Nanobody substitutions against a Gemmata phage tail assembly chaperone

The target was a phage tail assembly chaperone from Gemmata, possibly a single domain of it.

Target sequence: MTKEDLIAALKKKPITVTVGDVEVFVKPLTVAEKEKFAAWRKDNPGPIGVVGRLLAASLCDESGALLFAGPEEVADLDGALAEQVWDRVIEISGMGADPKKASSPSGQA

Starting nanobody, numbered sequentially rather than by an antibody scheme: QVQLQESGGGLVQAGGSLRLSCAASGSISSFSFMGWYRQAPGKEREFVATIFRRGYTEYADSVKGRFTISRDNAKNTVYLQMNSLKPEDTAVYYCAVIESPSLSGSDAYAYWGQGTQVTVSS

The predicted pose of the binder on its target:
């Protein structure tokens, strides 16, 4: 293993999320994946279908290889399980609240 | 099951501001989207804004930069701060809770409030 191989592996290492007795891995969305998602959102405003698409793009094995082919494969995940994974996906992909658009201190809850 | 109560609508001059509130009571899935839709007379109901528990937000293009959605998780309440209002924003605004149908196996769980009228005069 070269130093470059190790550095690349560390930069791409998925994050582990523990849900009950199970550990799963999530990765951040790449720029290309974020752009593909944004394009889909132009035709699909609102929240329906969002969770399945983001989870399918993030749930992976330890190496970062995606586990699901698409949002339809994640649709049957338990809601509480999905919630715990979703929060981490949003956090690590930088898709949470937009600081530029959070102009009011009263918006903090 | 779930009850939604909107408040804060009214009549306002163009360029003015309003803040809408929506409180949800009853059992809500912890994995749900709360948000706002609106319907003008003779038009289809349209998406306005949505927020997730950790602050993920989306806005319709027509309101970006003018409207801000926020959430008080302890109260299951969302707010819509509407600034720089235009006559085109005149509509009944509906609060909604969208249970994630692709994850819950249920595509029918969307709860709607009664709506609150917003009228923007020119």

Every structure and binding verdict here came from a computed prediction, not a measurement.

Candidate 1 combined Phe31Ser in the binder's CDR1 with Pro101Glu and Ser102Pro in CDR3. Phe31 had rested against the target's Val51, Ala82, Glu83 and Trp86, Ser102 had grazed Gly49, Gly52 and Ala75, and Pro101 had no steady partner. The variant was dropped, with binding predicted to be worse than that of the starting design, which remained the current lead. It could not be placed reliably on the target. Lost nonpolar surface at position 31 or a relocated proline in CDR3 could each have been responsible.

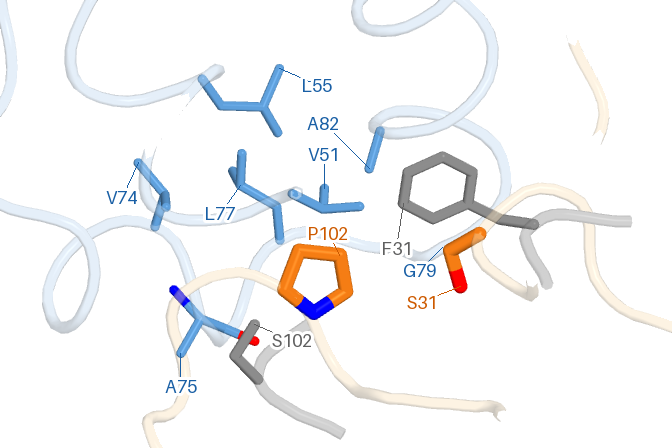
Phe31Ser and Ser102Pro overlaid on the earlier pose near target Val51, Ala75 and Ala82, with old side chains gray, new ones orange and target residues blue. The close-ups each come from a single predicted structure, whose polar contacts are dashed; the text follows the consensus of the predictions, so the two can differ.

Candidate 2 made one substitution in CDR2, Phe52Leu, where the ring had lain against the target's Trp86. Compared with the current lead, its predicted binding was judged worse. No dependable binding position emerged. Leucine is hydrophobic too, but it probably could not replace the broad face that an aromatic ring offers a tryptophan.

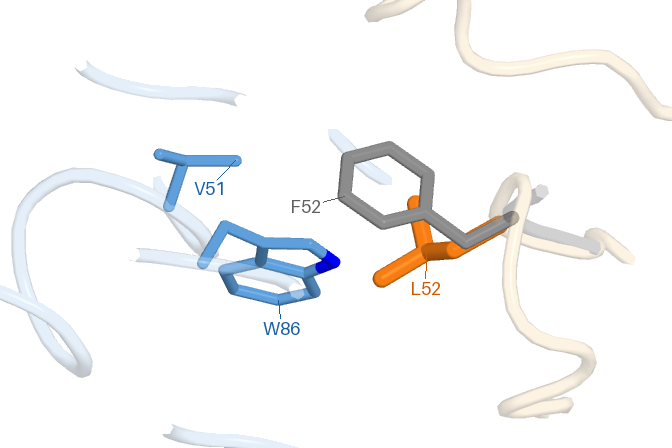
Phe52Leu overlaid on the earlier pose, beside target Val51 and Trp86.

Candidate 3 introduced Ser100Phe at a CDR3 position with no consistent target contact. In predicted binding, this made the nanobody inferior to the current lead. Its placement became uncertain, and the contacts offered no explanation, although a bulky ring may have disturbed the loop's shape.

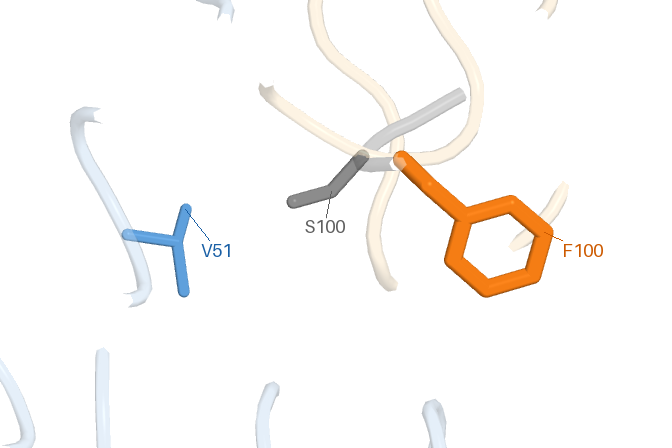
Ser100Phe overlaid on the earlier pose, near target Val51.

Candidate 4 carried Tyr56Arg in CDR2 with Ser102Val and Leu103Tyr in CDR3. Tyr56 had sat against the target's Val50, Trp86, Ile90 and Met95, and Leu103 against Val51, Val74, Ala75 and Ala82, while Ser102 made only glancing contacts. The prediction was impaired binding, with no trustworthy pose. Putting a charge into one nonpolar patch and a larger ring into another plausibly hurt, though the effects could not be separated.

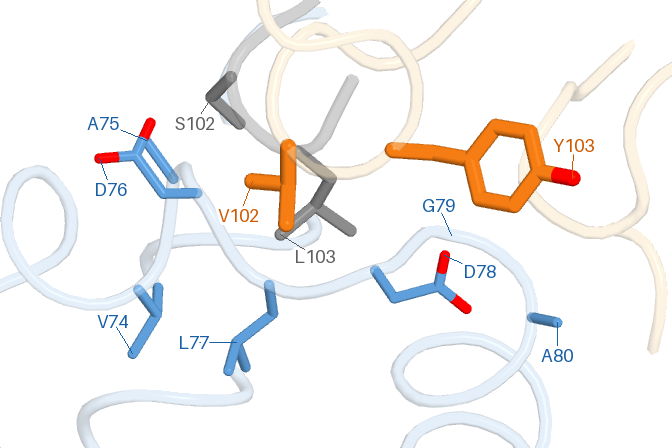
Leu103Tyr and Ser102Val overlaid on the earlier pose, beside the target stretch from Val74 to Ala80.

Candidate 5 joined Gly55Arg in CDR2 to Ser104Gly and Ser106Arg in CDR3. Gly55 had formed a backbone hydrogen bond with the target's Ala97, Ser104 had brushed Ala75, and Ser106 had no regular partner. This variant was a keeper, predicted to bind better, and became the current lead. The pose shifted: Arg55 lay against target Ala97 and Pro99, Gly104 skimmed Gly49 and Ala75, and Arg106 just reached Glu72. Binder Arg53 gained contact with Trp86 but lost its salt bridge to Glu83, while Arg54 left Asp87 and Tyr56 left Met95. Added positive charge may have suited this acidic surface, and glycine may have let CDR3 settle, but no single substitution could be credited.

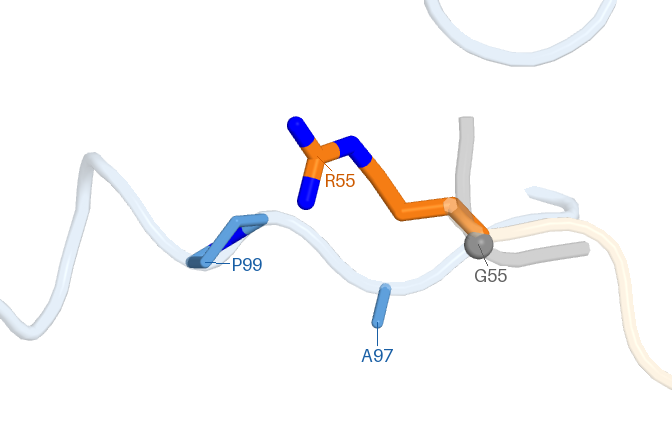
Gly55Arg beside target Ala97 and Pro99.

Candidate 6 combined Phe31Leu, Thr50Leu in CDR2 and Gly104Tyr. Phe31 had contacted the target's Val51, Ala82 and Glu83, whereas Thr50 had only grazed Pro47, and Gly104 had skimmed Gly49 and Ala75. Its computed binding was judged worse than the current lead's. Leu31 met target Gly79 and Glu83, Leu50 met Gly46 and Pro47, and Tyr104 met Gly52, Val74 and Ala75. The added bulk at positions 50 and 104 made new contacts but may have kept the loops from seating well.

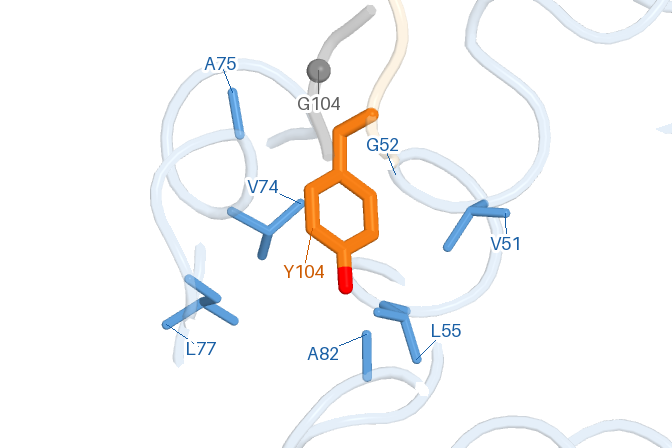
Gly104Tyr near target Gly52, Val74 and Ala75.

Candidate 7 tested Phe52Ile, at a ring that now touched the target's Val51 as well as Trp86. For predicted binding, the substitution left the nanobody far inferior to the current lead, and no convincing pose was found. With leucine and isoleucine each losing ground alone, the position appeared to need an aromatic ring's size or flatness as well as its hydrophobicity.

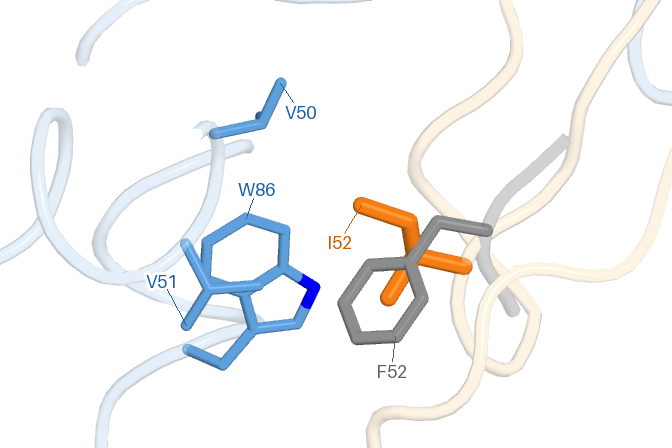
Phe52Ile near target Val50, Val51 and Trp86.

Candidate 8 grouped Phe52Leu, Tyr56Ile and Arg106Gly. Phe52 had contacted the target's Val51 and Trp86, Tyr56 had contacted Val50, Leu54, Trp86 and Ile90, and Arg106 had lightly touched Glu72. Modelling indicated severely impaired binding and gave no reliable arrangement of the two proteins. Phe52Leu had already been unfavorable alone, and removing both rings beside Trp86 probably compounded the damage.

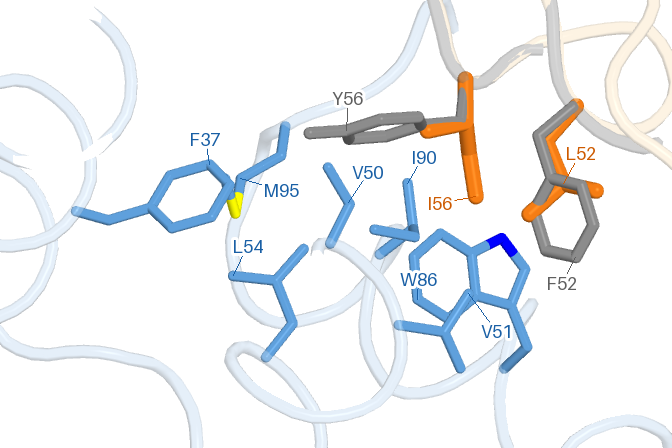
Tyr56Ile and Phe52Leu overlaid on the earlier pose, near target Val50, Val51, Trp86 and Ile90.

Candidate 9 took Phe31Leu alone, replacing the ring that lay against the target's Val51, Ala82 and Glu83. The variant was kept as the current lead, with better binding predicted. Leu31 retained Ala82 and Glu83 but let go of Val51, and binder Phe33 picked up target Val50. A smaller nonpolar side chain may have let CDR1 fit more comfortably against the helix. This also suggested that the setback in candidate 6 came from Thr50Leu, Gly104Tyr or the combination.

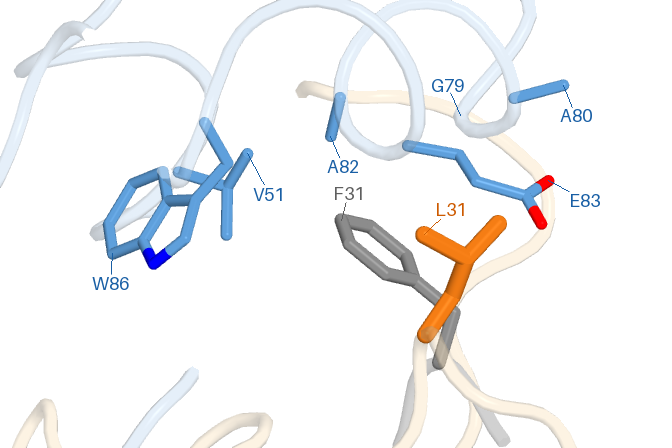
Phe31Leu near target Val51, Ala82 and Glu83.

Candidate 10 made Arg53Phe in CDR2, where the arginine had leaned on the target's Trp86 and formed a salt bridge with Asp87. Set against the current lead, its predicted binding was judged far worse. Phe53 still touched Trp86, but the salt bridge was gone. Elsewhere, binder Leu31 moved from Ala82 to Gly79, Phe33 lost Val50, Arg55 reached Asp87, and Ala108 reached Ile48. The likely cost was the lost charge pairing, which a ring could not supply.

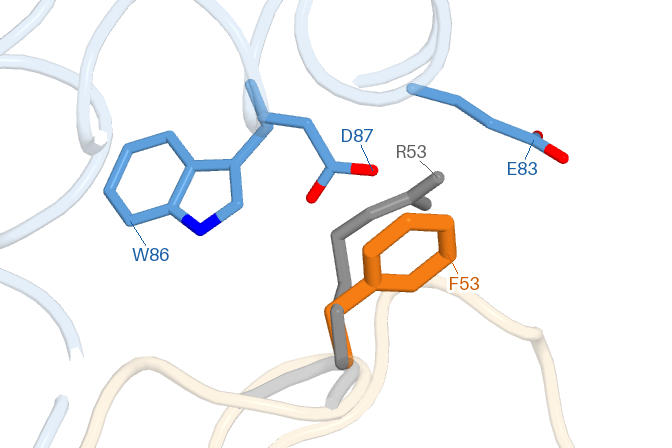
Arg53Phe beside target Glu83, Trp86 and Asp87.

Candidate 11 tried Tyr56Leu at the ring nestled among the target's Val50, Leu54, Trp86 and Ile90. In modelled binding, the result was far inferior to the current lead, and its position on the target was unresolved. As the only isolated substitution at this site, it gave the clearest evidence that tyrosine mattered. Leucine was probably too short to span the patch.

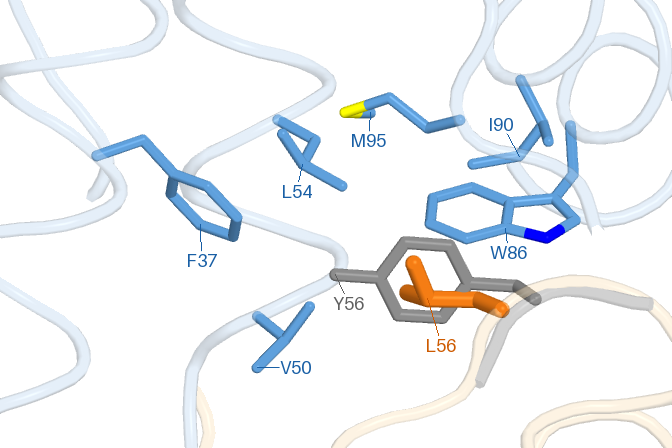
Tyr56Leu near target Val50, Leu54, Trp86 and Ile90.

Candidate 12 introduced Ser30Arg in CDR1, where serine had made only faint contact with the target's Glu83. The prediction was essentially unaltered binding, so the current lead stood. Arg30 did form a salt bridge with Glu83. An exposed ion pair may gain little once the cost of displacing water and restraining a long side chain is paid.

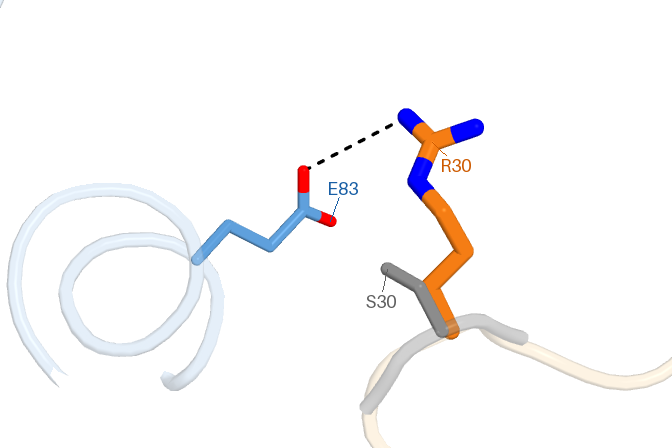
Ser30Arg beside target Glu83.

Candidate 13 combined Arg53Lys and Glu58Ser in CDR2 with Leu103Phe. Arg53 had engaged the target's Trp86 and Asp87, and Glu58 had formed a salt bridge with Arg41. Leu103 by now lay against Leu55, Val74, Leu77 and Gly79, with backbone hydrogen bonds to Gly52, Ala75 and Leu77. The variant was dropped, with far worse binding predicted and no credible pose. Phenylalanine may have crowded the snug site of Leu103, but the weakened or altered charge pairs could also have contributed.

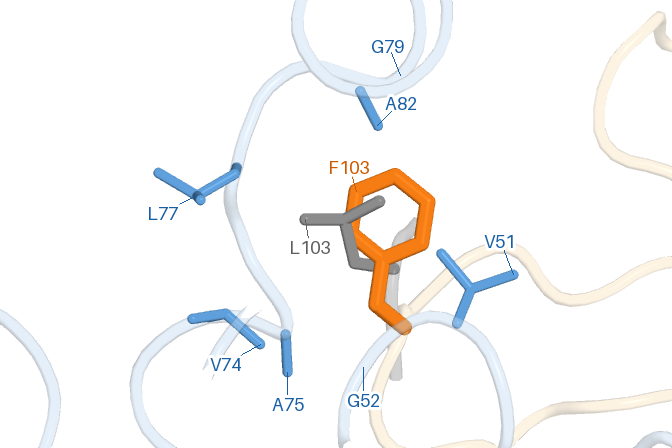
Leu103Phe near target Gly52, Val74, Ala75 and Leu77.

Candidate 14 carried Thr50Trp, Leu103Val and, also in CDR3, Gly105Phe. Thr50 had grazed the target's Pro47 and Gly105 had grazed Ile48, while Leu103 occupied the site just described. Its computed binding was judged far worse than the current lead's. Trp50 covered target Gly46, Pro47 and Val50, and Phe105 met Ile48. Val103 kept much of leucine's site and reached Val51, but lost Gly79 and the hydrogen bond to Gly52. Binder Leu31 gained Gly79, whereas Phe33 lost Val50 and framework Phe47 lost Pro45 and Gly46. The new rings may have displaced useful contacts, though valine could have shared the blame.

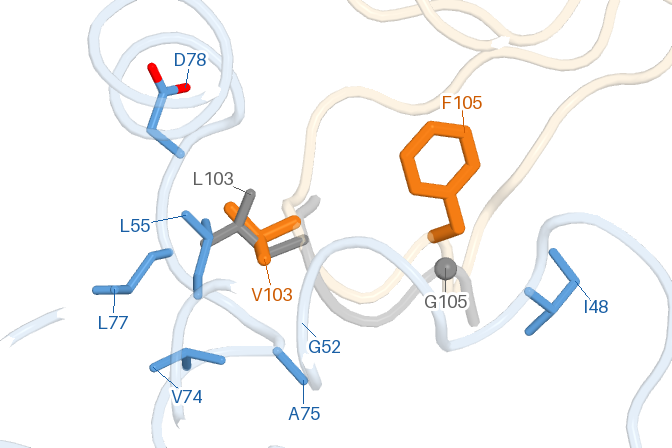
Leu103Val and Gly105Phe near target Ile48, Leu55, Val74 and Leu77.

Candidate 15 made Glu58Leu alone, replacing the glutamate that lay along the target's Arg41 and paired with its charge. In predicted binding, this made the nanobody superior to the current lead, which it replaced. Leu58 stayed against Arg41 and also reached Val50, while binder Phe47 gained Pro47 and Phe33 lost Val50. Nonpolar contact with the valine and the arginine's stem was apparently worth more than the salt bridge.

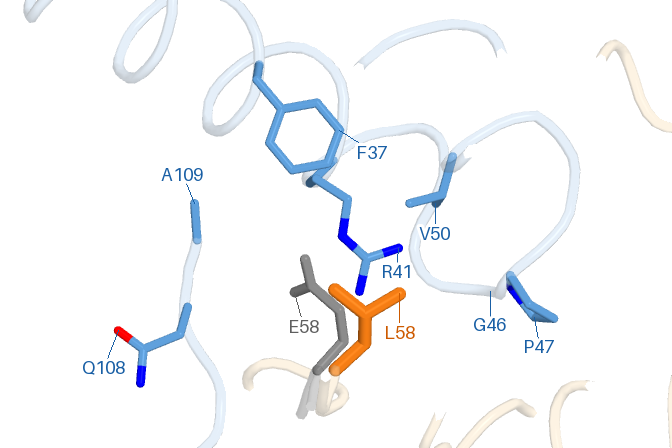
Glu58Leu near target Phe37, Arg41 and Val50.

Candidate 16 brought together Tyr56Trp, Leu103Glu and Gly104Leu. Tyr56 had contacted the target's Val50, Leu54, Trp86, Ile90 and Met95. Leu103 had held its site between Leu55 and Leu77, and Gly104 had made a backbone hydrogen bond to Ala75. The prediction was heavily impaired binding. Trp56 kept the patch except for Met95, but Glu103 touched only Val51, and the backbone bonds at positions 103 and 104 disappeared, though Leu104 still touched Ala75. Binder Thr50 gained Pro47, while Phe52 lost Val51, Arg53 lost Trp86 and Arg55 lost its hydrogen bond to Ala97. A charge in a nonpolar site was the most plausible cause, although it was not isolated.

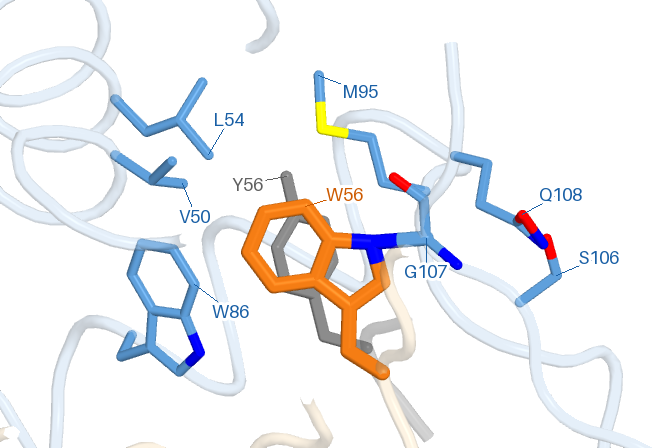
Tyr56Trp near target Val50, Leu54, Trp86 and Met95.

Candidate 17 tested Ile98Val in CDR3, where isoleucine had rested on the target's Pro47. The variant brought no predicted gain or loss, and the current lead was retained. Val98 kept the contact, suggesting that the extra methyl group contributed little.

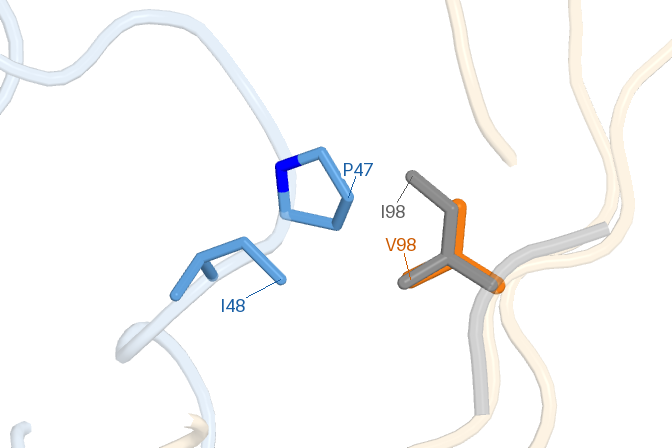
Ile98Val beside target Pro47 and Ile48.

The best design overall was candidate 15, which carried Phe31Leu, Gly55Arg, Glu58Leu, Ser104Gly and Ser106Arg. It was predicted to bind far better than the starting nanobody, with moderate confidence in the modelled interface.

Final sequence: QVQLQESGGGLVQAGGSLRLSCAASGSISSLSFMGWYRQAPGKEREFVATIFRRRYTLYADSVKGRFTISRDNAKNTVYLQMNSLKPEDTAVYYCAVIESPSLGGRDAYAYWGQGTQVTVSS

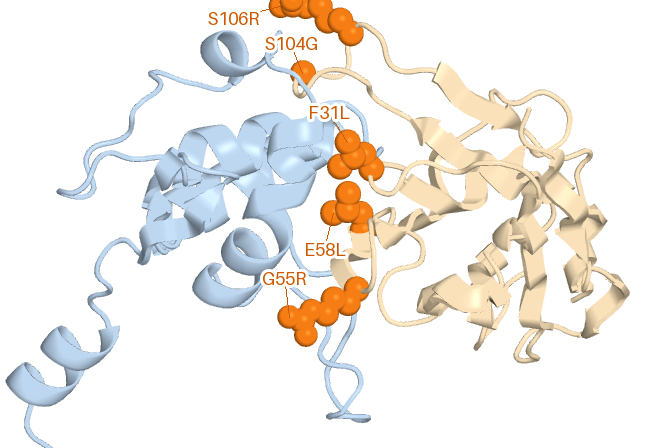
The final complex, with the target pale blue, the binder pale orange and side chains that differ from the start shown as orange spheres.

The predictions favored a binder that covered the target's nonpolar patch around Val50, Val51 and Trp86 with the aromatic rings of Phe52 and Tyr56, backed by Arg53 pairing with target Asp87. Substituting any of these alone lowered predicted binding. Leucine was preferred to the original residue at binder position 31, against target Ala82 and Glu83, and at position 58, against Arg41 and Val50. Binder Phe33, Phe47 and Ile98 gathered around target Pro47, with valine equally acceptable at 98.

In CDR3, the predictions favored Leu103 against target Leu55, Val74 and Leu77, with backbone hydrogen bonds running from binder residues 101, 103 and 104 to the target, chiefly its Ala75 to Gly79 stretch. Every replacement of Leu103 fared worse, though always alongside other substitutions. Binder Arg55 against target Ala97, Gly104 against Ala75, and Arg106, which ended up paired with Glu72 and Asp76, were supported only as a group.

The predictions argued against aliphatic residues at binder positions 52 and 56, loss of the positive charge at 53, and phenylalanine at 100. Less directly, they discouraged bulk at 50, 104 and 105 and charges within the nonpolar patches. New contacts alone were a poor guide: a salt bridge added at position 30 made no clear difference, while giving one up at 58 improved predicted binding.